Editing a minibinder against a GNAT family N-acetyltransferase

The target is a GNAT family N-acetyltransferase from Bacteroidales.

Target sequence: MKILRPTPQDYDELLTVWEASVRSTHHFLTEENIQFYKPLVRNQYFQAVELYIIRNREGKIAAFMGLSDELIEMLFVHPDEQGKGYGKQLMQYALHEKHIYKVDVNEQNEKAHRFYLHMGFQLIGRDETDPSGNPFPILHLQWKP

Starting binder sequence: RKAEALKDPAMQRALARLREEGSELAQKARLFRLMVSIMLEFQAEKGRPLTDDERALFVEVYNELAAEIERRR

In silico complex, binder last:
Amino acid sequence: MKILRPTPQDYDELLTVWEASVRSTHHFLTEENIQFYKPLVRNQYFQAVELYIIRNREGKIAAFMGLSDELIEMLFVHPDEQGKGYGKQLMQYALHEKHIYKVDVNEQNEKAHRFYLHMGFQLIGRDETDPSGNPFPILHLQWKP
Amino acid sequence: RKAEALKDPAMQRALARLREEGSELAQKARLFRLMVSIMLEFQAEKGRPLTDDERALFVEVYNELAAEIERRR
Repeated sequence: MKILRPTPQDYDELLTVWEASVRSTHHFLTEENIQFYKPLVRNQYFQAVELYIIRNREGKIAAFMGLSDELIEMLFVHPDEQGKGYGKQLMQYALHEKHIYKVDVNEQNEKAHRFYLHMGFQLIGRDETDPSGNPFPILHLQWKP
Repeated sequence: RKAEALKDPAMQRALARLREEGSELAQKARLFRLMVSIMLEFQAEKGRPLTDDERALFVEVYNELAAEIERRR
């Protein structure tokens, strides 16, 4: 299984993976929420992170992550590709090869929070509000080597 | 308008701090997350989605600040 770097020609496919994953795991999000985030992710966020992908045997992007030197900014697995170890492989690459040990997760995103706890991340902090003061708590998680 | 909200002194100081710490990618990622939070706050205050013009203004400000981060290296 190879972890690769995408090019901008891959961004539309990446966005389809993002959308499928979010719709599958975030049932509480409205269509309006998804359409709010989608163009910002496509046109701004993909250019603010180092992107890494894994392709399945058919050559399609099965999973991706985005890293900064501070945080694992994004980690998404296509719902049809779950249970095949792609998310774990990306996470282990981030931890062991890139040495990025921190992730922030909205407290309300229980599935992602459980995944990080399963991978061995520990709670190191909590903000009661996001950076603009809205009541959306953020959990700060860290993996210890 | 939304340009006026982005000129709030406390907001400008927060944006300036994010722009000055960490690597280029860390600064841009923090800027992105902060800009999304500001946009969501405006939607909540207005009780409706942002219009296309409102969204375009926020995106323009983000792109200008991101470009400044890229140039300062």

All structures and binding outcomes here are computed predictions, not measurements.

1. Does the candidate with L40->E and E41->F gain or lose affinity for the target? It is predicted to lose a great deal. On binder helix 3, L40 rests against target F36. Glutamate keeps that contact and hydrogen-bonds to target Y37, while position 41 only grazes the target either way. A charge beside an aromatic patch may cost more than the hydrogen bond repays. The starting design remains the parent, the best design so far.

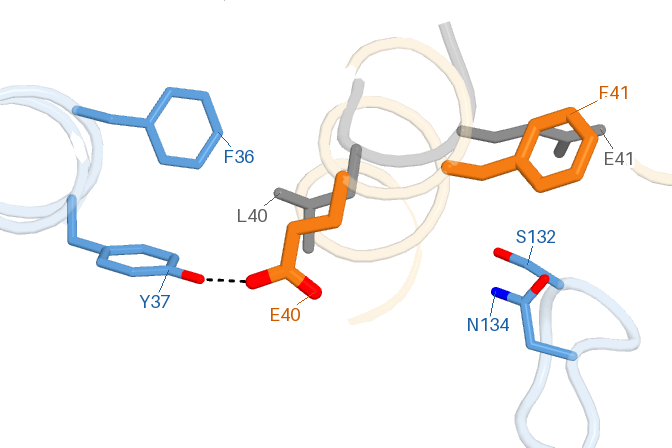
L40->E and E41->F, with old side chains in gray, new ones in orange, and target F36, Y37, S132 and N134 in blue. Throughout, dashed lines are the polar contacts of just the one model drawn; the text goes by what most predictions agree on, which may be fewer bonds.

2. Is the candidate with A29->L and R30->A going to bind the target worse? Yes, far worse in the prediction, with no reliable placement on the target. In the parent, binder A29 sits against target E73 and binder R30 forms a salt bridge with target E70. Crowding at 29, the lost charge pair, or both could be responsible.

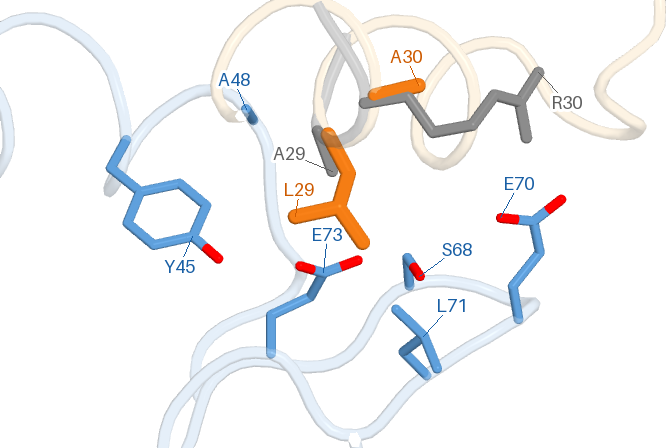
A29->L and R30->A laid onto the parent's pose, with target Y45, A48, E70 and E73.

3. Would S37->K and E41->S hurt how this binder sticks to the target? No, the prediction shows no real effect, and the parent stays. The new lysine leans on target P131, which serine only brushed, and position 41 loses its faint touch on target S132. These contacts seem to count for little.

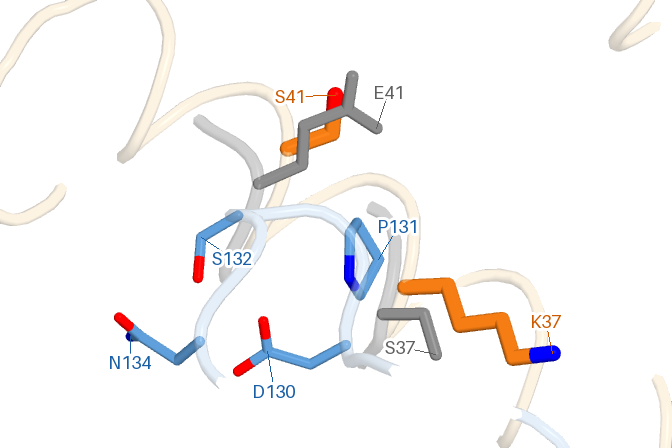
S37->K and E41->S near target D130, P131, S132 and N134.

4. Does affinity rise or fall with K7->A and F32->L? Predicted affinity rises sharply, and this candidate becomes the parent. Binder position 7, on helix 1, has no lasting target contact before or after. Leucine at 32 keeps target Q44 and Y45 but gives up target L40. Binder S23 also loses its hydrogen bond to target D69, and binder L25 its contacts with target A48 and V49. The contacts do not explain the gain, and neither edit can be credited alone.

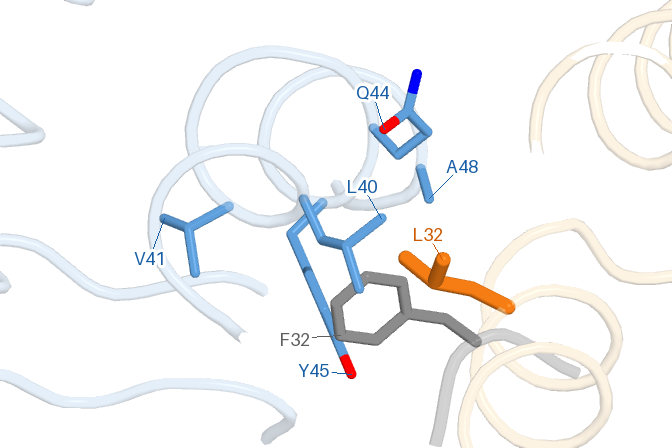
F32->L among target L40, V41, Q44, Y45 and A48.

5. Will the candidate with Q43->Y and R55->A bind worse? Yes, it is expected to bind much worse, and no dependable bound arrangement emerges. In this parent, binder Q43 only skims target E32 and F36, and binder R55 skims target P39. Such light contacts do not account for so large a loss.

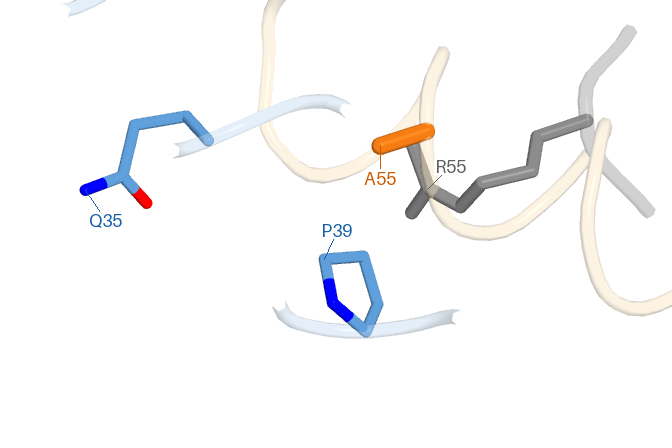
R55->A laid onto the parent's pose, with target Q35 and P39.

6. Would Q27->Y and L32->W hurt binding? No, they are predicted to help, and both carry forward into the new parent. Tryptophan keeps target Q44 and Y45, reaches target L40 and V41, and hydrogen-bonds to the backbone of that L40. Its broad ring and NH group plausibly suit this partly hydrophobic patch. Tyrosine lies against target D69 as glutamine did, and binder R30 gains a salt bridge to D69, so the benefit may have several sources.

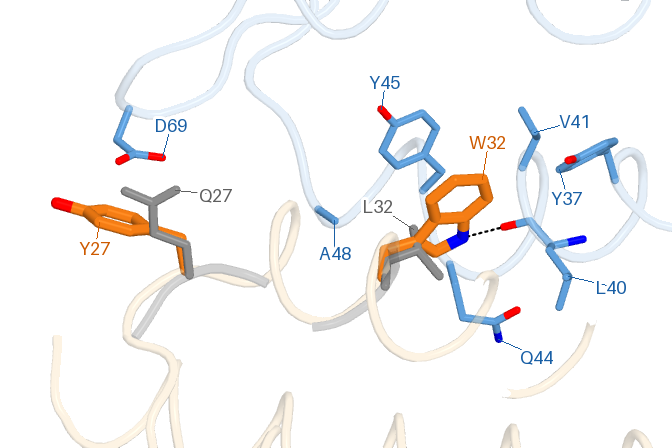
L32->W and Q27->Y with target L40, V41, Q44, Y45 and D69.

7. Does the candidate with W32->F and E41->Q gain or lose affinity? Neither; predicted affinity is about level, so the parent stays. Phenylalanine still meets target L40, Q44 and Y45, but lacks the backbone hydrogen bond and the contact with target V41. Binder R30 loses its bridge to target D69, while binder V59 picks up target Q44, perhaps in compensation. Position 41 still just brushes target P131.

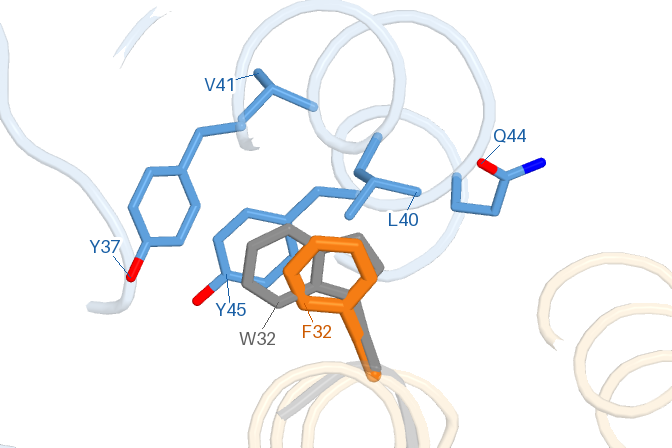
W32->F beside target Y37, L40, V41, Q44 and Y45.

8. Is binding going to be worse with A44->K and R55->F? No, it is computed to be about equal, and neither edit is kept. Lysine gives binder position 44 a new hydrogen bond to target N134. On helix 4, position 55 trades a hydrogen bond to the backbone of target F36 for packing against target F36, P39 and L40, which may be a fair exchange.

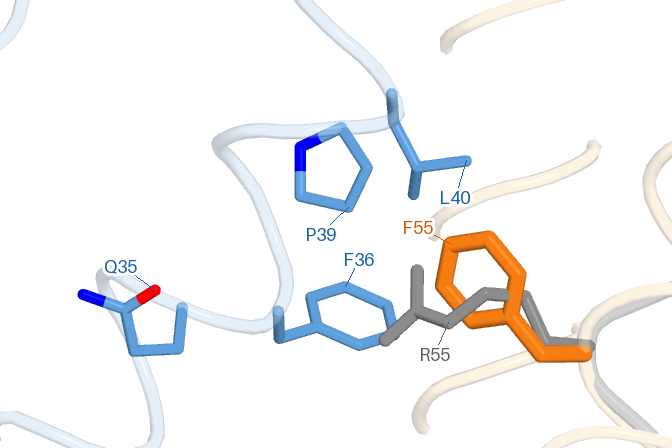
R55->F near target Q35, F36, P39 and L40.

9. Would E24->L and W32->F weaken the binder's hold? No, likely no real effect is the prediction, and the parent stands. Binder position 24 makes no sustained target contact as either residue. Phenylalanine again covers target L40, Q44 and Y45, which appears sufficient even without the backbone hydrogen bond or the bridge from binder R30 to target D69.

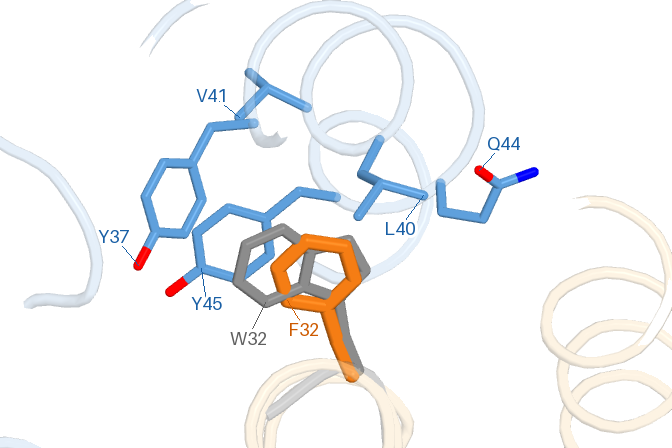
W32->F with target Y37, L40, V41, Q44 and Y45.

10. Is affinity gained or lost with Y27->F and W32->F? Neither; modelled affinity is essentially unchanged, and the parent is retained. Binder F27 lies against target D69 as tyrosine did, suggesting that the hydroxyl is dispensable. Binder F32 keeps an aromatic ring on target L40, Q44 and Y45.

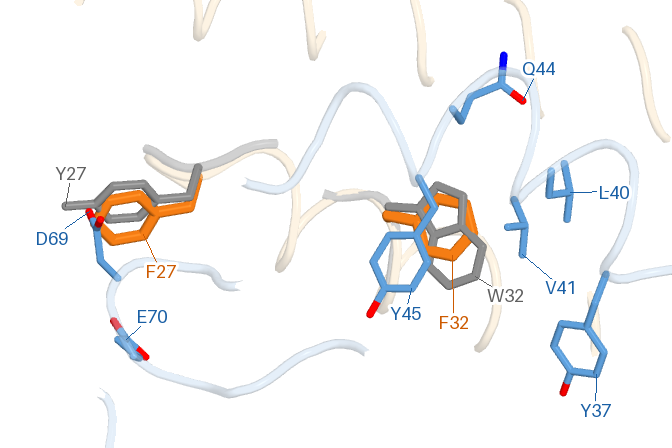
W32->F and Y27->F with target L40, Q44, Y45, D69 and E70.

11. Is the candidate with Y27->D and P49->H going to bind worse? No, about equally in the prediction, so it is not adopted. Aspartate only grazes target S68 and D69, and binder R30 loses its bridge to D69. Histidine takes over proline's contact with target E32, and binder Q43 settles against target F36. Both loop positions seem tolerant.

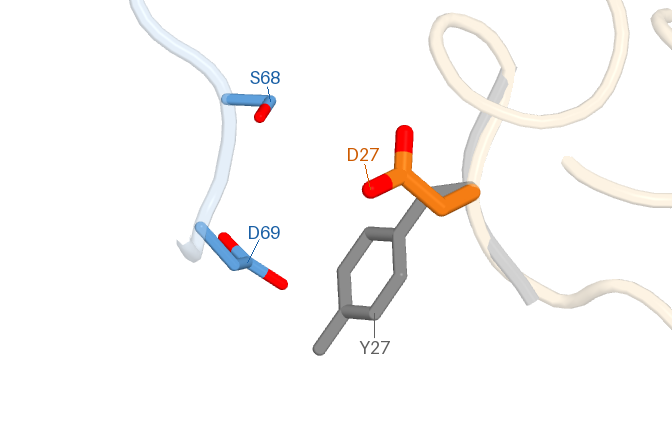
Y27->D next to target S68 and D69.

12. Would V36->P and E41->K hurt how the binder sticks? Yes, they are predicted to hurt badly. Binder V36 nestles against target F36 and Y37, whereas proline keeps only F36. Position 41 loses its slight touch on target P131, binder R30 its bridge to target D69, and binder P49 its contact with target E32. Proline lacks the backbone NH that a helix needs, so distortion of helix 3 is a likely cause.

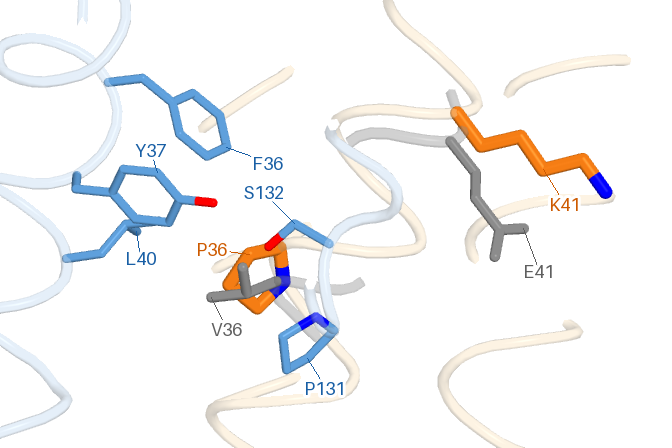
V36->P and E41->K with target F36, Y37, L40, P131 and S132.

13. Does the candidate with K28->M and M35->F gain or lose affinity? It loses predicted affinity. Methionine at 28 still touches target A48 but cannot make lysine's hydrogen bond to the backbone of target Q47. Binder F35 adds packing on target L40 and Q44, yet binder W32, R30 and P49 let go of target V41, D69 and E32, respectively. The missing hydrogen bond may matter, or the bulkier ring may shift the binder.

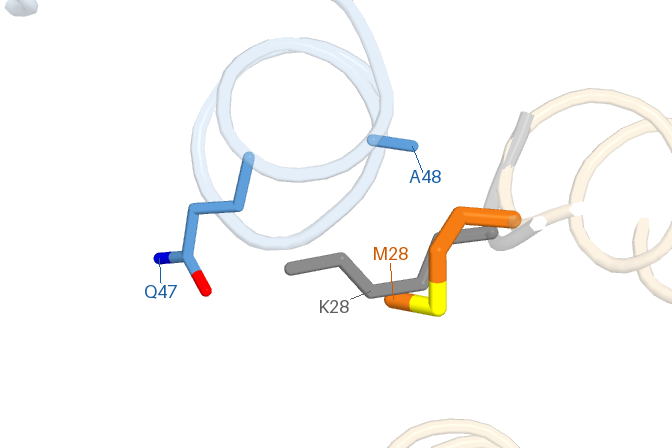
K28->M beside target Q47 and A48.

14. Will R30->A and L40->F make binding worse? Yes, far worse by prediction, with no trustworthy pose for the binder. In the parent, binder R30 pairs with target D69 and E70, and binder L40 fits against target F36 and S132. R30->A also features in candidate 2, which points toward a need for this charge, although its partner edits could each do harm too.

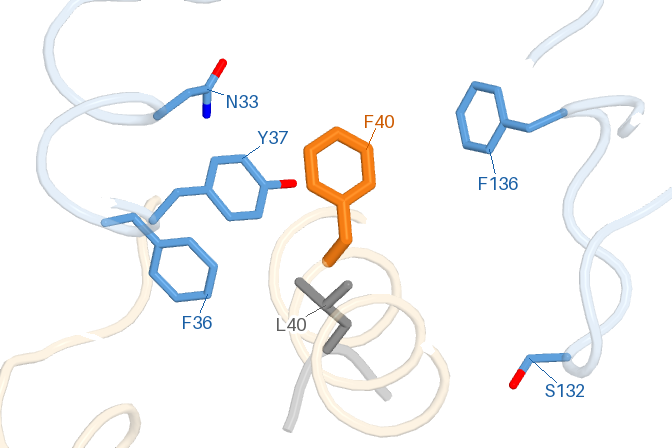
L40->F laid onto the parent's pose, with target N33, F36, Y37, S132 and F136.

15. Would M35->Y and L40->H harm binding? Yes, they are expected to, despite added contacts. Tyrosine packs against target L40 and Q44 and hydrogen-bonds to Q44. Histidine keeps leucine's neighbours and hydrogen-bonds to target N134 and the backbone of target S132. Meanwhile, binder R30 loses its bridge to target D69, and binder P49 leaves target E32. The new bonds may not repay the cost of stripping water from polar groups.

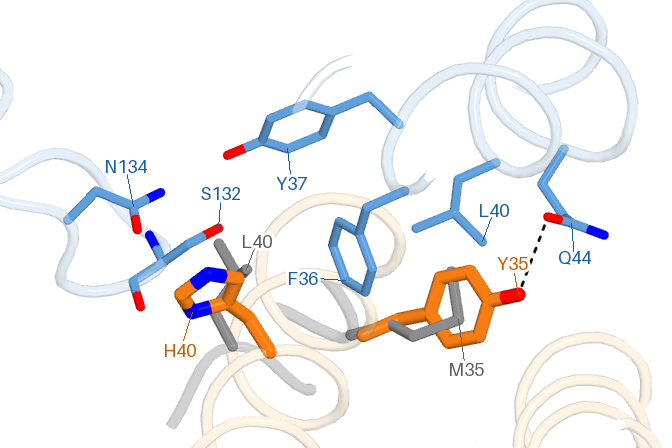
L40->H and M35->Y with target F36, L40, Q44, S132 and N134.

16. Does affinity go up or down with W32->F and R55->M? Neither; computed affinity holds about steady, and the parent is unchanged. Both positions give up hydrogen bonds to the target backbone. Phenylalanine retains most of tryptophan's packing, methionine lies on target F36 and L40, and binder V59 meets target Q44. As in candidate 8, nonpolar contact seems an adequate substitute at 55.

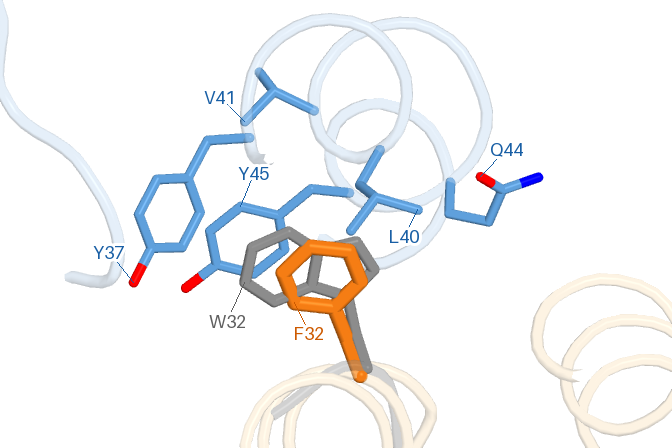
W32->F among target Y37, L40, V41, Q44 and Y45.

17. Is the candidate with A29->Y and L40->N going to bind worse? Yes, it is predicted to. Tyrosine exchanges alanine's contact with target E73 for packing on target S68 and a hydrogen bond to target D69, which loses its bridge to binder R30. Asparagine keeps target F36 but drops target S132. Bulk at 29 or polarity at 40 could outweigh the contacts gained.

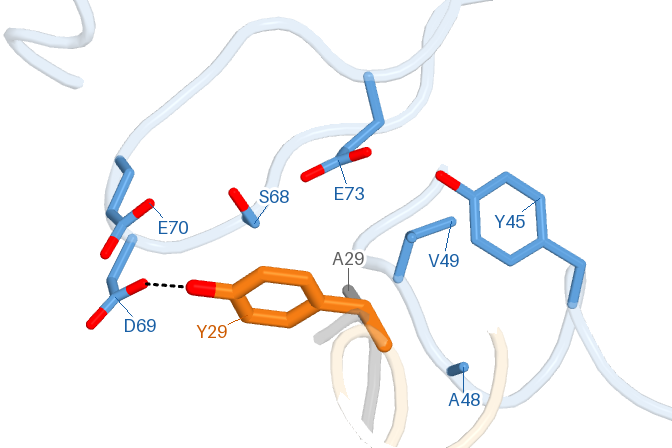
A29->Y with target Y45, A48, S68, D69, E70 and E73.

18. Would W32->L and V59->N hurt the binder's grip? Yes, the prediction is that they do. Leucine keeps target Q44 and Y45 but loses target L40 and V41 along with the backbone hydrogen bond, and binder R30 parts from target D69. Asparagine adds a hydrogen bond to target Q44, though it is a poor helix former. Reduced packing or a less stable helix 4 could explain the decline.

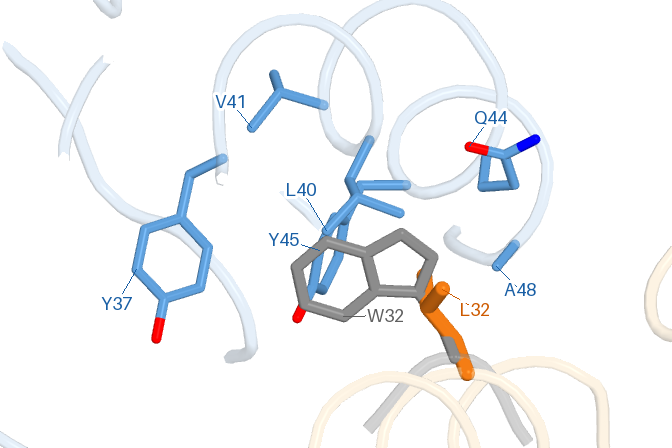
W32->L among target Y37, L40, V41, Q44, Y45 and A48.

The best design overall is candidate 6, which carries K7->A, Q27->Y and F32->W relative to the start and is predicted to bind far better.

Final binder sequence: RKAEALADPAMQRALARLREEGSELAYKARLWRLMVSIMLEFQAEKGRPLTDDERALFVEVYNELAAEIERRR

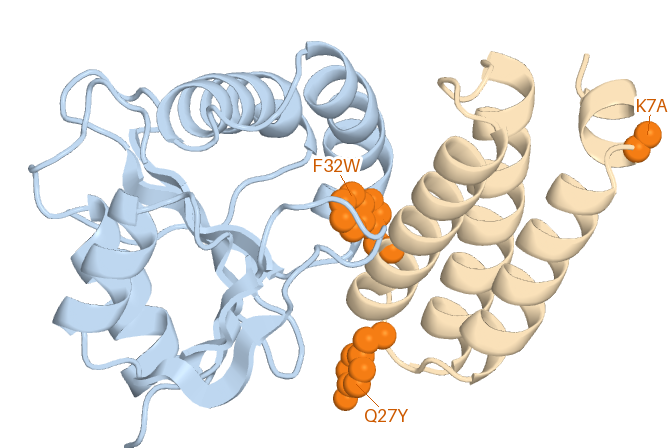
The whole final complex, with the target in pale blue, the binder in pale orange, and side chains that differ from the start as orange spheres.

The predictions favor an interface carried by binder helix 3, though paired edits make each position's preference an inference. One end supplies positive side chains: binder R30 pairs with target E70, binder R33 (never edited) pairs with target E73, and binder K28 bonds to the backbone of target Q47. A small residue seems to suit position 29 among them. The extra bridge from R30 to target D69 appears optional.

Further along, the predictions favor nonpolar binder residues V36, M39 and L40 around target F36, and tryptophan or phenylalanine at 32 against target L40, Q44 and Y45. Leucine at 32 accompanies both a large gain and a loss, so an aromatic ring is not a proven requirement, and alanine at binder position 7 is worth keeping despite its lack of steady contact. Binder positions 27, 41 and 49 accept varied side chains, and 55 accepts arginine or a sizeable nonpolar one.

The predictions disfavor candidates that remove binder R30 or K28, put proline into helix 3, enlarge positions 29 or 35, replace binder L40 with a charged, polar or aromatic residue, or combine Q43->Y with R55->A. Extra hydrogen bonds alone are no sign of better predicted binding.